Mutations in a nanobody against a flavin reductase family protein

The target is a flavin reductase family protein from an Oscillospiraceae bacterium.

Target sequence: MEINMALYSEYIEKAAEILPKGAFLTTFDGSKVNTMTIGWGTFGFQWGIPTAEVMVRQSRFTKEILDNSMEFTLTFPLDSSMQKELGGCGQKSGRDCDKIKEFNLTTVSAKEISTPVVACKGIAFECKVIAKTEMTTESTNPEVMDKWYKSGDLHTVYYAKVLACYELD

Starting nanobody, numbered sequentially along the chain: QVQLQESGGGLVQAGGSLRLSCAASGIIFDRYIVAWYRQTPGKQRERIAIIFRSGPINYVDSVKGRFTISRDDAKNTMYLQMNSLIPEDTAVYYCNLARFRGSILDTFWGRGTQVTVSS

Predicted structure:
Amino acid sequence: MEINMALYSEYIEKAAEILPKGAFLTTFDGSKVNTMTIGWGTFGFQWGIPTAEVMVRQSRFTKEILDNSMEFTLTFPLDSSMQKELGGCGQKSGRDCDKIKEFNLTTVSAKEISTPVVACKGIAFECKVIAKTEMTTESTNPEVMDKWYKSGDLHTVYYAKVLACYELD
Amino acid sequence: QVQLQESGGGLVQAGGSLRLSCAASGIIFDRYIVAWYRQTPGKQRERIAIIFRSGPINYVDSVKGRFTISRDDAKNTMYLQMNSLIPEDTAVYYCNLARFRGSILDTFWGRGTQVTVSS
Repeated sequence: MEINMALYSEYIEKAAEILPKGAFLTTFDGSKVNTMTIGWGTFGFQWGIPTAEVMVRQSRFTKEILDNSMEFTLTFPLDSSMQKELGGCGQKSGRDCDKIKEFNLTTVSAKEISTPVVACKGIAFECKVIAKTEMTTESTNPEVMDKWYKSGDLHTVYYAKVLACYELD
Repeated sequence: QVQLQESGGGLVQAGGSLRLSCAASGIIFDRYIVAWYRQTPGKQRERIAIIFRSGPINYVDSVKGRFTISRDDAKNTMYLQMNSLIPEDTAVYYCNLARFRGSILDTFWGRGTQVTVSS
């Protein structure tokens, strides 16, 4: 029911270290599971609750699903065995293929939400979106705009309550 | 044994209202996504409303503002309140439950209930 804050603190420390190497952001539209690779995000404490924040480009299939379901899971692989899968899921759109089947990913049921968790040796977070914001050129540092958004396709930032976090074996 | 039983369908004049119910037995109801679908002859079954387990609710545009999905976990029952009905809402309405069990999406369907909206 309530998350263990000591375990949350331990897991976000590890997740933050792993994140630049890639993590799975998984969504579920009620019928099909989709996953994509992320390398950016934050963890924190906001609105009196433990939070995770993920960024999804406005063009990504994940945005369409997430805007409706308002929940997601994160999987942070603890070893390098998933690097090929992370690369593939970052390049392909779930509009064009079933990434779970194409990359032979295994999922397990989540504890608190409907969206399953991509299973591997790693750390899982189960998240419920409570707020989102659309990035704009006006509100974004010009150097960030020039480096990351020359062609547009800005991110939506999703702020989520962390409902569960745990180690996968 | 999982059983889903819809009720509340029937004939109604345009502009009227109906409330559909779907009672579930043989399951731990609060672990499931609940949804309503409808199907007209010759067309694919269409999901019109869904409640995700964490609470978010989604509707297709054609019913948004007129229909309200709800659930009562204490009674293992879901509902669809249908207001401002139009002839295009005429269809068989199905309740649906879905949940991942491990890696498998476990899905159950009701038998369907006819809703007919006359002008």

However plausible they look, the structures and binding effects described here are computed, not measured.

1. What happens when the starting nanobody, the first incumbent, receives R53K in CDR2 and G102Y in CDR3? Result: Predicted binding is weaker. K53 keeps arginine's contacts, including the hydrogen bond to the backbone of target K111. Y102 loses glycine's backbone hydrogen bond with target S109 and only grazes target T107. New hydrogen bonds from binder F100 and S103 do not compensate. The disturbance centers on CDR3, but this pair cannot separate the mutations' effects.

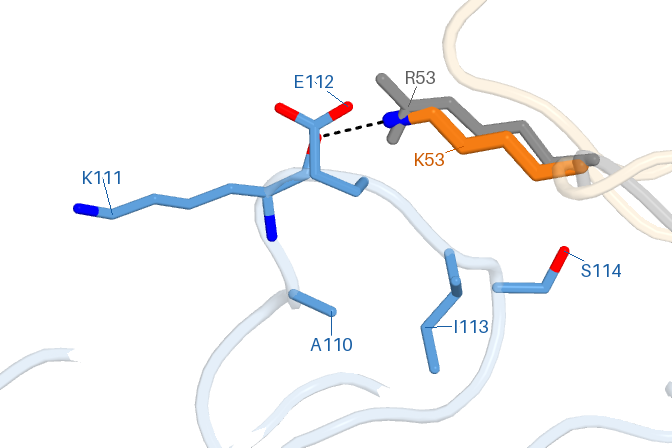
R53K beside target A110 to S114, with the old side chain in gray, the new one in orange and target residues in blue. Throughout, dashed lines are the polar contacts of just the one model drawn; a bond that most other predictions lack is treated as absent in the text.

2. How does S103V in CDR3 compare with the incumbent? Result: Predicted binding is essentially unchanged, and the starting design stays. Serine brushes target T107, and valine lies just as lightly against T106 and T107, while binder L105 loses contact with target S31. A hydrophobic side chain seems to gain little where it meets so little surface.

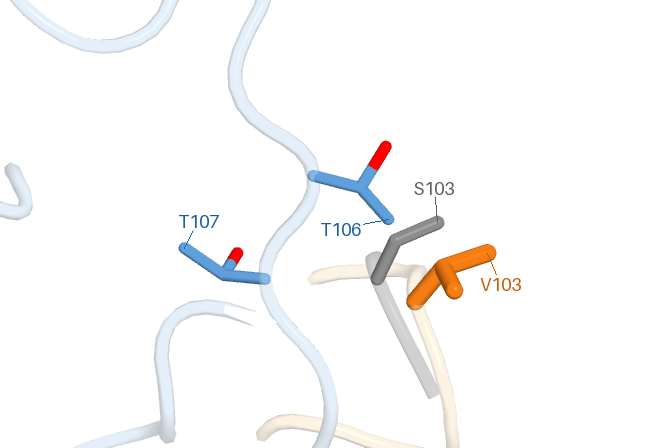
S103V beside target T106 and T107.

3. What is the effect of S54W, which puts a large aromatic residue in CDR2? Result: The mutant is about level with the incumbent and is not kept. Tryptophan retains a hydrogen bond to target E71 and reaches target M1 and L163, while binder Y37 gains a bond to target S31. However, the backbone bond to target K128 disappears, as do binder R53's hydrogen bonds. Gains and losses appear to cancel.

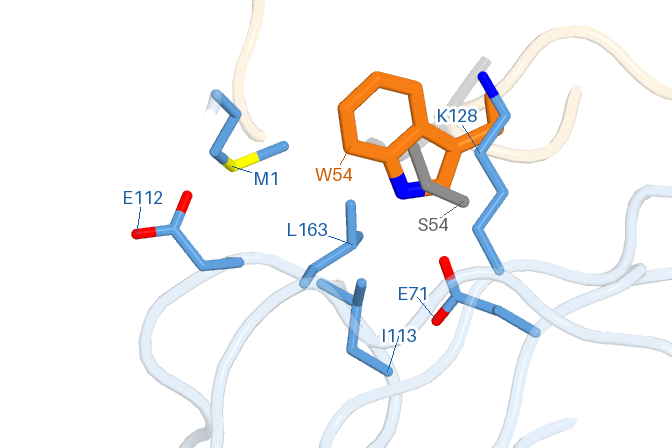
S54W among target M1, E71, I113, K128 and L163.

4. How does the design fare with F52R in CDR2? Result: It is disfavored by the calculation. Phenylalanine rests against target D29 and S69. Arginine still meets S69 and forms hydrogen bonds to the backbones of target D29 and N68, but binder R53 and N58 lose theirs. The new polar contacts may not repay the loss of the ring and the disruption of its neighbors.

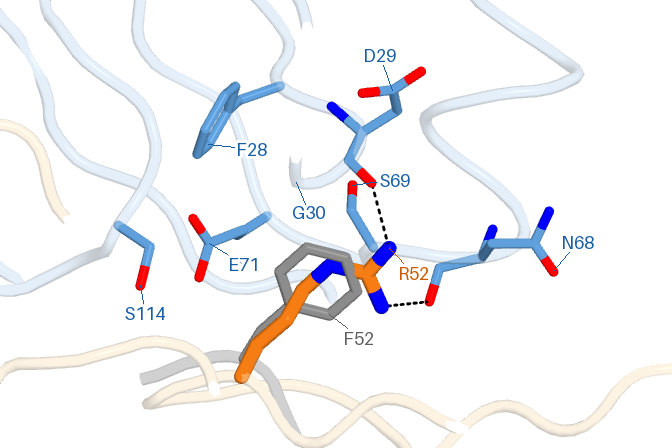
F52R with target D29, N68, S69 and nearby residues.

5. What about F52Q, a neutral amide at the same position? Result: Predicted binding is much weaker. Glutamine keeps the contact with target S69, loses the one with D29 and adds no hydrogen bond. Together with F52R, this suggests that the site prefers a flat, nonpolar ring to a flexible polar chain, although the contacts alone do not explain so large a drop.

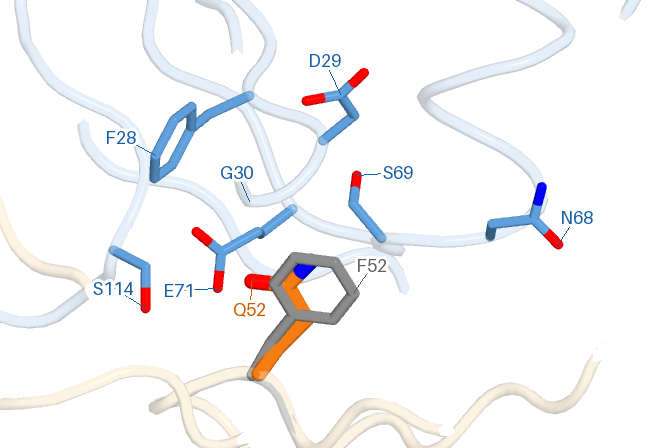
F52Q with target F28, D29, S69 and nearby residues.

6. What does A98K in CDR3 do? Result: The predicted effect is positive, and this mutant becomes the incumbent. Alanine makes no lasting contact with the target, whereas lysine donates a hydrogen bond to the backbone of target G30. Its length probably lets the amino group reach a loop carbonyl while the other contacts stay in place.

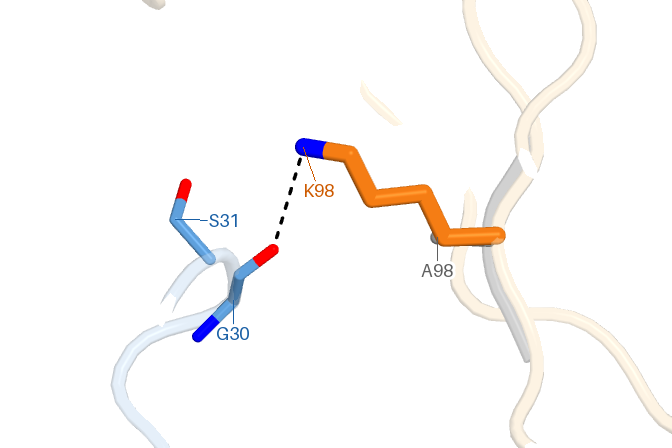
A98K beside target G30 and S31.

7. What follows when S54G removes a CDR2 side chain? Result: Predicted binding is reduced. Glycine keeps the backbone hydrogen bond to target K128 but loses serine's bond to E71 and its close fit against I113 and K128. Binder R53 also loses contact with target E112 and I113. Serine and tryptophan both bond to the acidic E71, so a side-chain donor here plausibly matters.

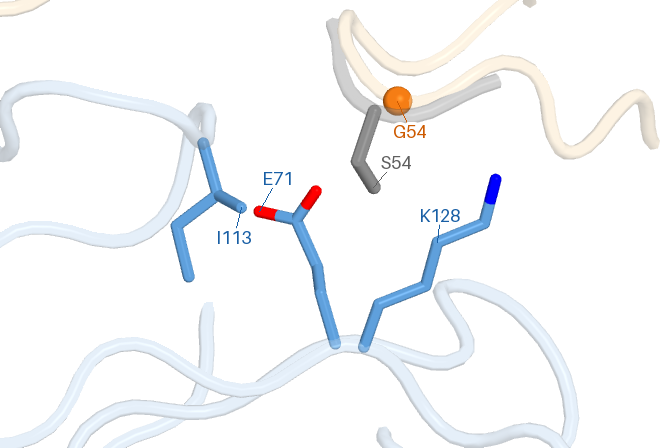
S54G beside target E71, I113 and K128.

8. How does G102Y fare on its own? Result: The mutant is inferior by the score. This time tyrosine preserves the backbone hydrogen bond with target S109 and adds contact with target V108, so the contacts do not account for the decline. One possibility is that CDR3 needs a backbone shape that glycine adopts more easily than other residues.

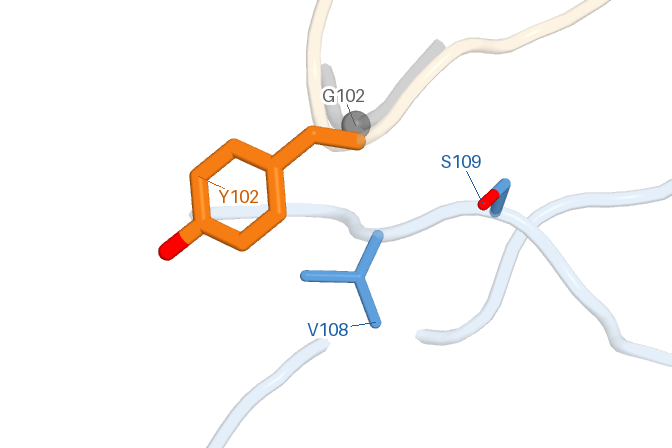
G102Y beside target V108 and S109.

9. What comes of combining I50P in CDR2 with S103L in CDR3? Result: The predicted effect is strongly negative. In the incumbent, I50 only skims target D29 and G30, and S103 skims target T107. The mutant cannot be placed reliably on the target, so its contacts are unknown. Proline lacks a backbone NH and could distort the strand leading into CDR2, but neither mutation is tested alone.

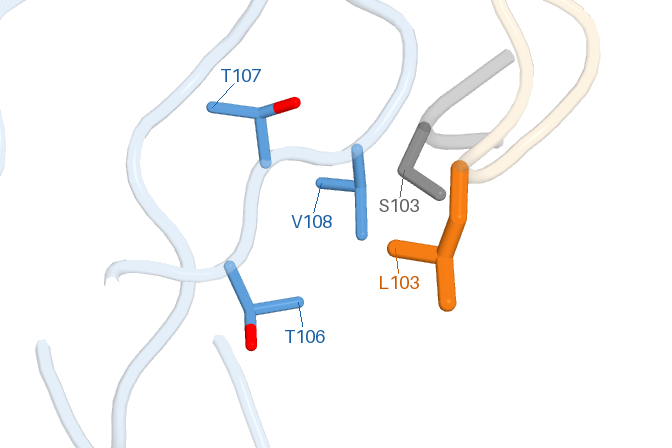
S103L with target T106, T107 and V108.

10. How does P56T in CDR2 affect the design? Result: Predicted binding is improved, and P56T joins A98K in the incumbent. Like proline, threonine lies against target S69 and M70, but it also forms a hydrogen bond to the S69 backbone. Nearby, binder S54 trades close contact with target I113 for E71. The likely benefit is a donor, which proline lacks, in a similarly compact residue.

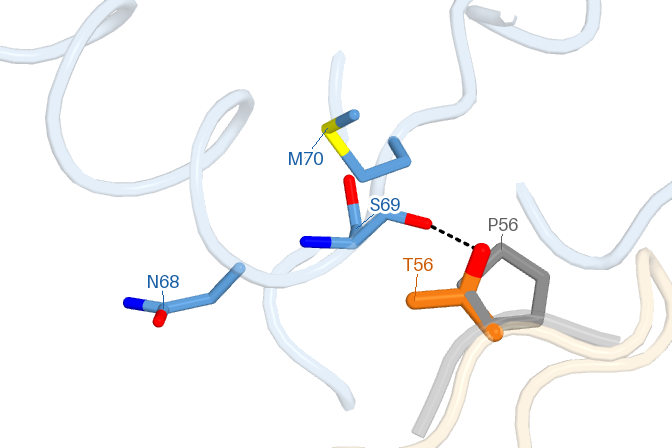
P56T beside target N68, S69 and M70.

11. What is the outcome of G102N in CDR3? Result: The calculation disfavors it. Asparagine loses the backbone hydrogen bond with target S109 and makes only glancing contact with T107 to S109. Binder K98 also loses its bond to target G30. Since a modest polar side chain and a large aromatic one both fall short, glycine's small size or flexibility may be what counts.

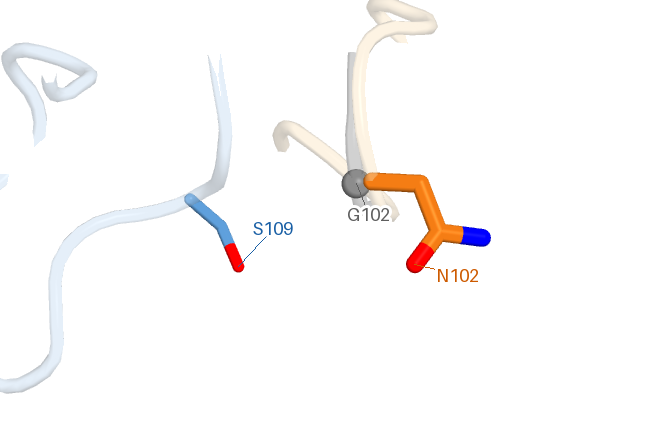
G102N beside target S109.

12. What happens when S103P constrains the neighboring position? Result: The predicted effect is about neutral, and the incumbent stays. Proline touches target T107 as lightly as serine does. Binder G102 loses its backbone hydrogen bond with target S109 at no evident cost, which suggests that this bond is not the main reason glycine is preferred.

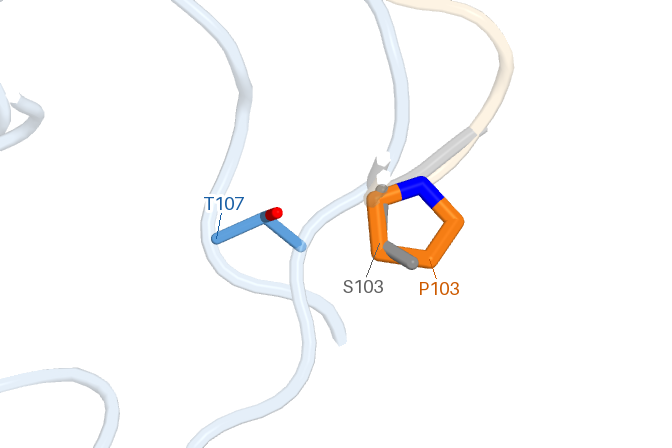
S103P beside target T107.

13. How does I50S in CDR2 compare with the incumbent? Result: It is far inferior by the score. Isoleucine only grazes target G30, and serine makes no persistent contact. Binder R53 and S54 fit less closely against target S114 and E71, respectively. These changes seem small for such a penalty, so isoleucine may act mainly by supporting the nanobody's own structure, an idea also consistent with the I50P pair.

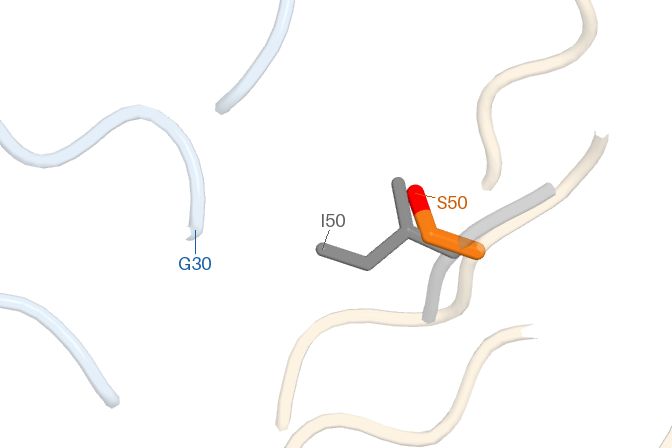
I50S beside target G30.

14. What do I33T in CDR1 and R53L in CDR2 do together? Result: Predicted binding is stronger, and both enter the incumbent. T33 exchanges isoleucine's contacts with target F28 and S114 for a hydrogen bond to S114. L53 gives up arginine's bond to target K111 but still lies against I113 and S114. Binder F52 gains contact with target G30 and S114, and binder S54 regains target I113, while binder G102 loses its bond with target S109. A hydroxyl near serine and a leucine near isoleucine are sensible matches, but the credit belongs to the pair.

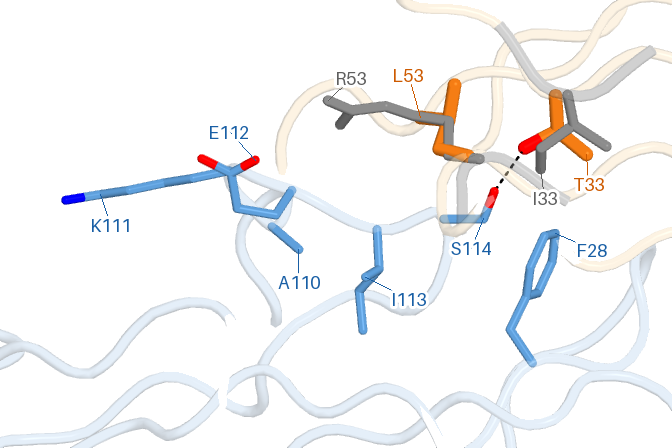
R53L and I33T with target F28 and A110 to S114.

15. What is the effect of N58L in CDR2 with G102M in CDR3? Result: Predicted binding is greatly reduced. The nanobody sits differently on the target, and leucine, whose side chain cannot form hydrogen bonds, loses asparagine's hold on target N68. M102 bonds to target T107 through its backbone, as glycine does in the incumbent. Losing the N68 bond, losing glycine or both could be responsible.

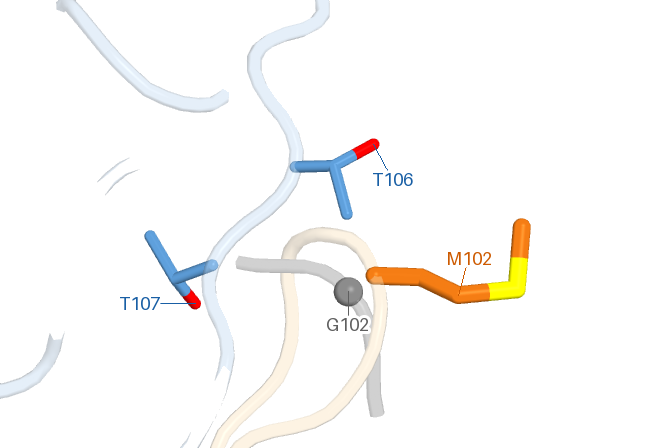
G102M beside target T106 and T107, with the old binder superimposed on the new pose.

16. How does the design respond to N58S alone? Result: Predicted binding is about the same, so N58 stays. Serine keeps a hydrogen bond to target N68, though it no longer nestles against that residue, and binder F52 loses contact with target G30. The hydrogen bond therefore seems more important here than the size of the side chain.

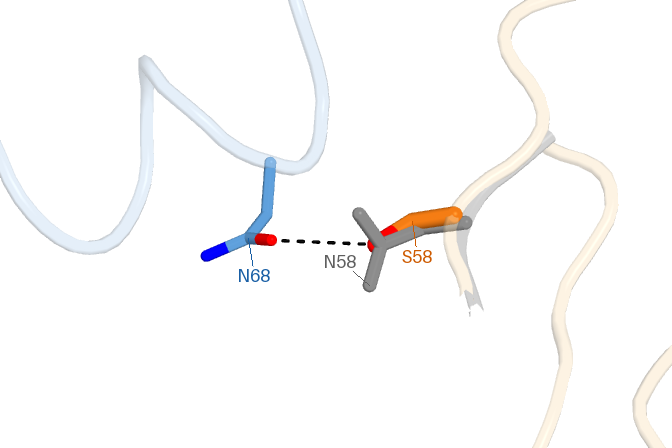
N58S beside target N68.

17. What happens with T56D and N58A, both in CDR2? Result: The pair is strongly disfavored by the calculation. In the incumbent, these positions form hydrogen bonds to target S69 and N68, while the mutant has no dependable modelled placement. Charged aspartate cannot replace threonine's hydroxyl as a donor, and alanine has no polar side chain. Both bonds may be lost, but each mutation's share is unknown.

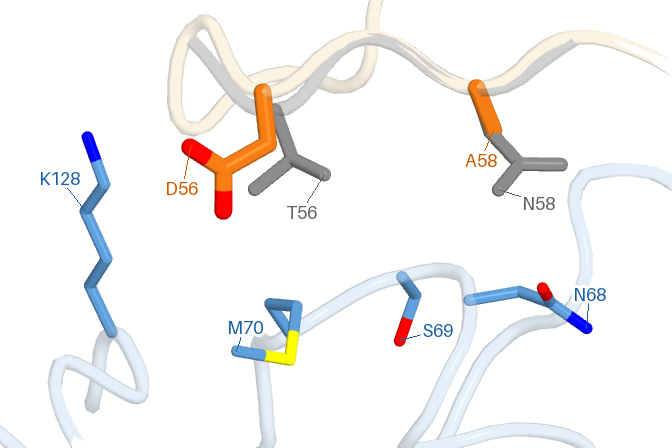
T56D and N58A near target N68, S69, M70 and K128, with the mutant superimposed on the earlier design's pose.

18. How do T33F in CDR1 and L53A in CDR2 fare together? Result: The predicted effect is negative. F33 contacts target F28 and S114 but loses threonine's hydrogen bond, while A53 keeps leucine's partners with less nonpolar surface. Binder G102 regains its backbone bond with target S109, but binder S103 loses its backbone bond with target T107, and binder F52 loses target G30. Either mutation could contribute to the decline.

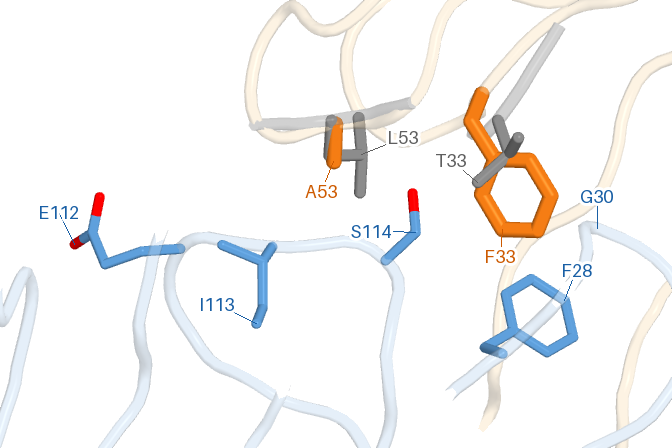
L53A and T33F with target F28, G30 and E112 to S114.

The best design overall carries I33T, R53L, P56T and A98K. It is far superior to the start by the score, and its interface is predicted with confidence.

Final nanobody: QVQLQESGGGLVQAGGSLRLSCAASGIIFDRYTVAWYRQTPGKQRERIAIIFLSGTINYVDSVKGRFTISRDDAKNTMYLQMNSLIPEDTAVYYCNLKRFRGSILDTFWGRGTQVTVSS

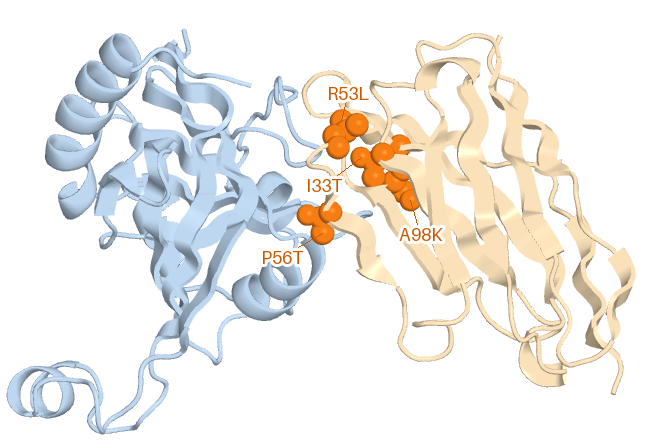
The final complex, with the target in pale blue, the binder in pale orange and side chains that differ from the start as orange spheres.

Against this target, the predictions favor a CDR2 that combines nonpolar contact with well-placed hydrogen bonds. Binder F52 lies among target F28, D29, G30, S69, E71 and S114, and its ring is preferred to either polar replacement. Binder position 54 suits a donor for target E71, position 56 a compact donor such as threonine for the backbone of target S69, and position 58 asparagine or serine for target N68. Binder T33 and L53 are favored as a pair, offering a hydroxyl to target S114 and a nonpolar chain to target I113.

In CDR3, the predictions favor lysine at 98, reaching the backbone of target G30, and glycine at 102. Binder F100 and L105 cover target F28, with F100 also meeting V33, S109 and P116, although neither binder residue is tested by mutation. Binder S103 bonds to target T107 in the final model, but valine and proline are tolerated there in earlier incumbents.

The changes to avoid, by these predictions, are polar replacements for binder F52, glycine at 54, added side chains at 102 and combinations that strip hydrogen bonding from 58. Binder I50 is also best retained: a residue that scarcely meets the target can still matter greatly to predicted binding.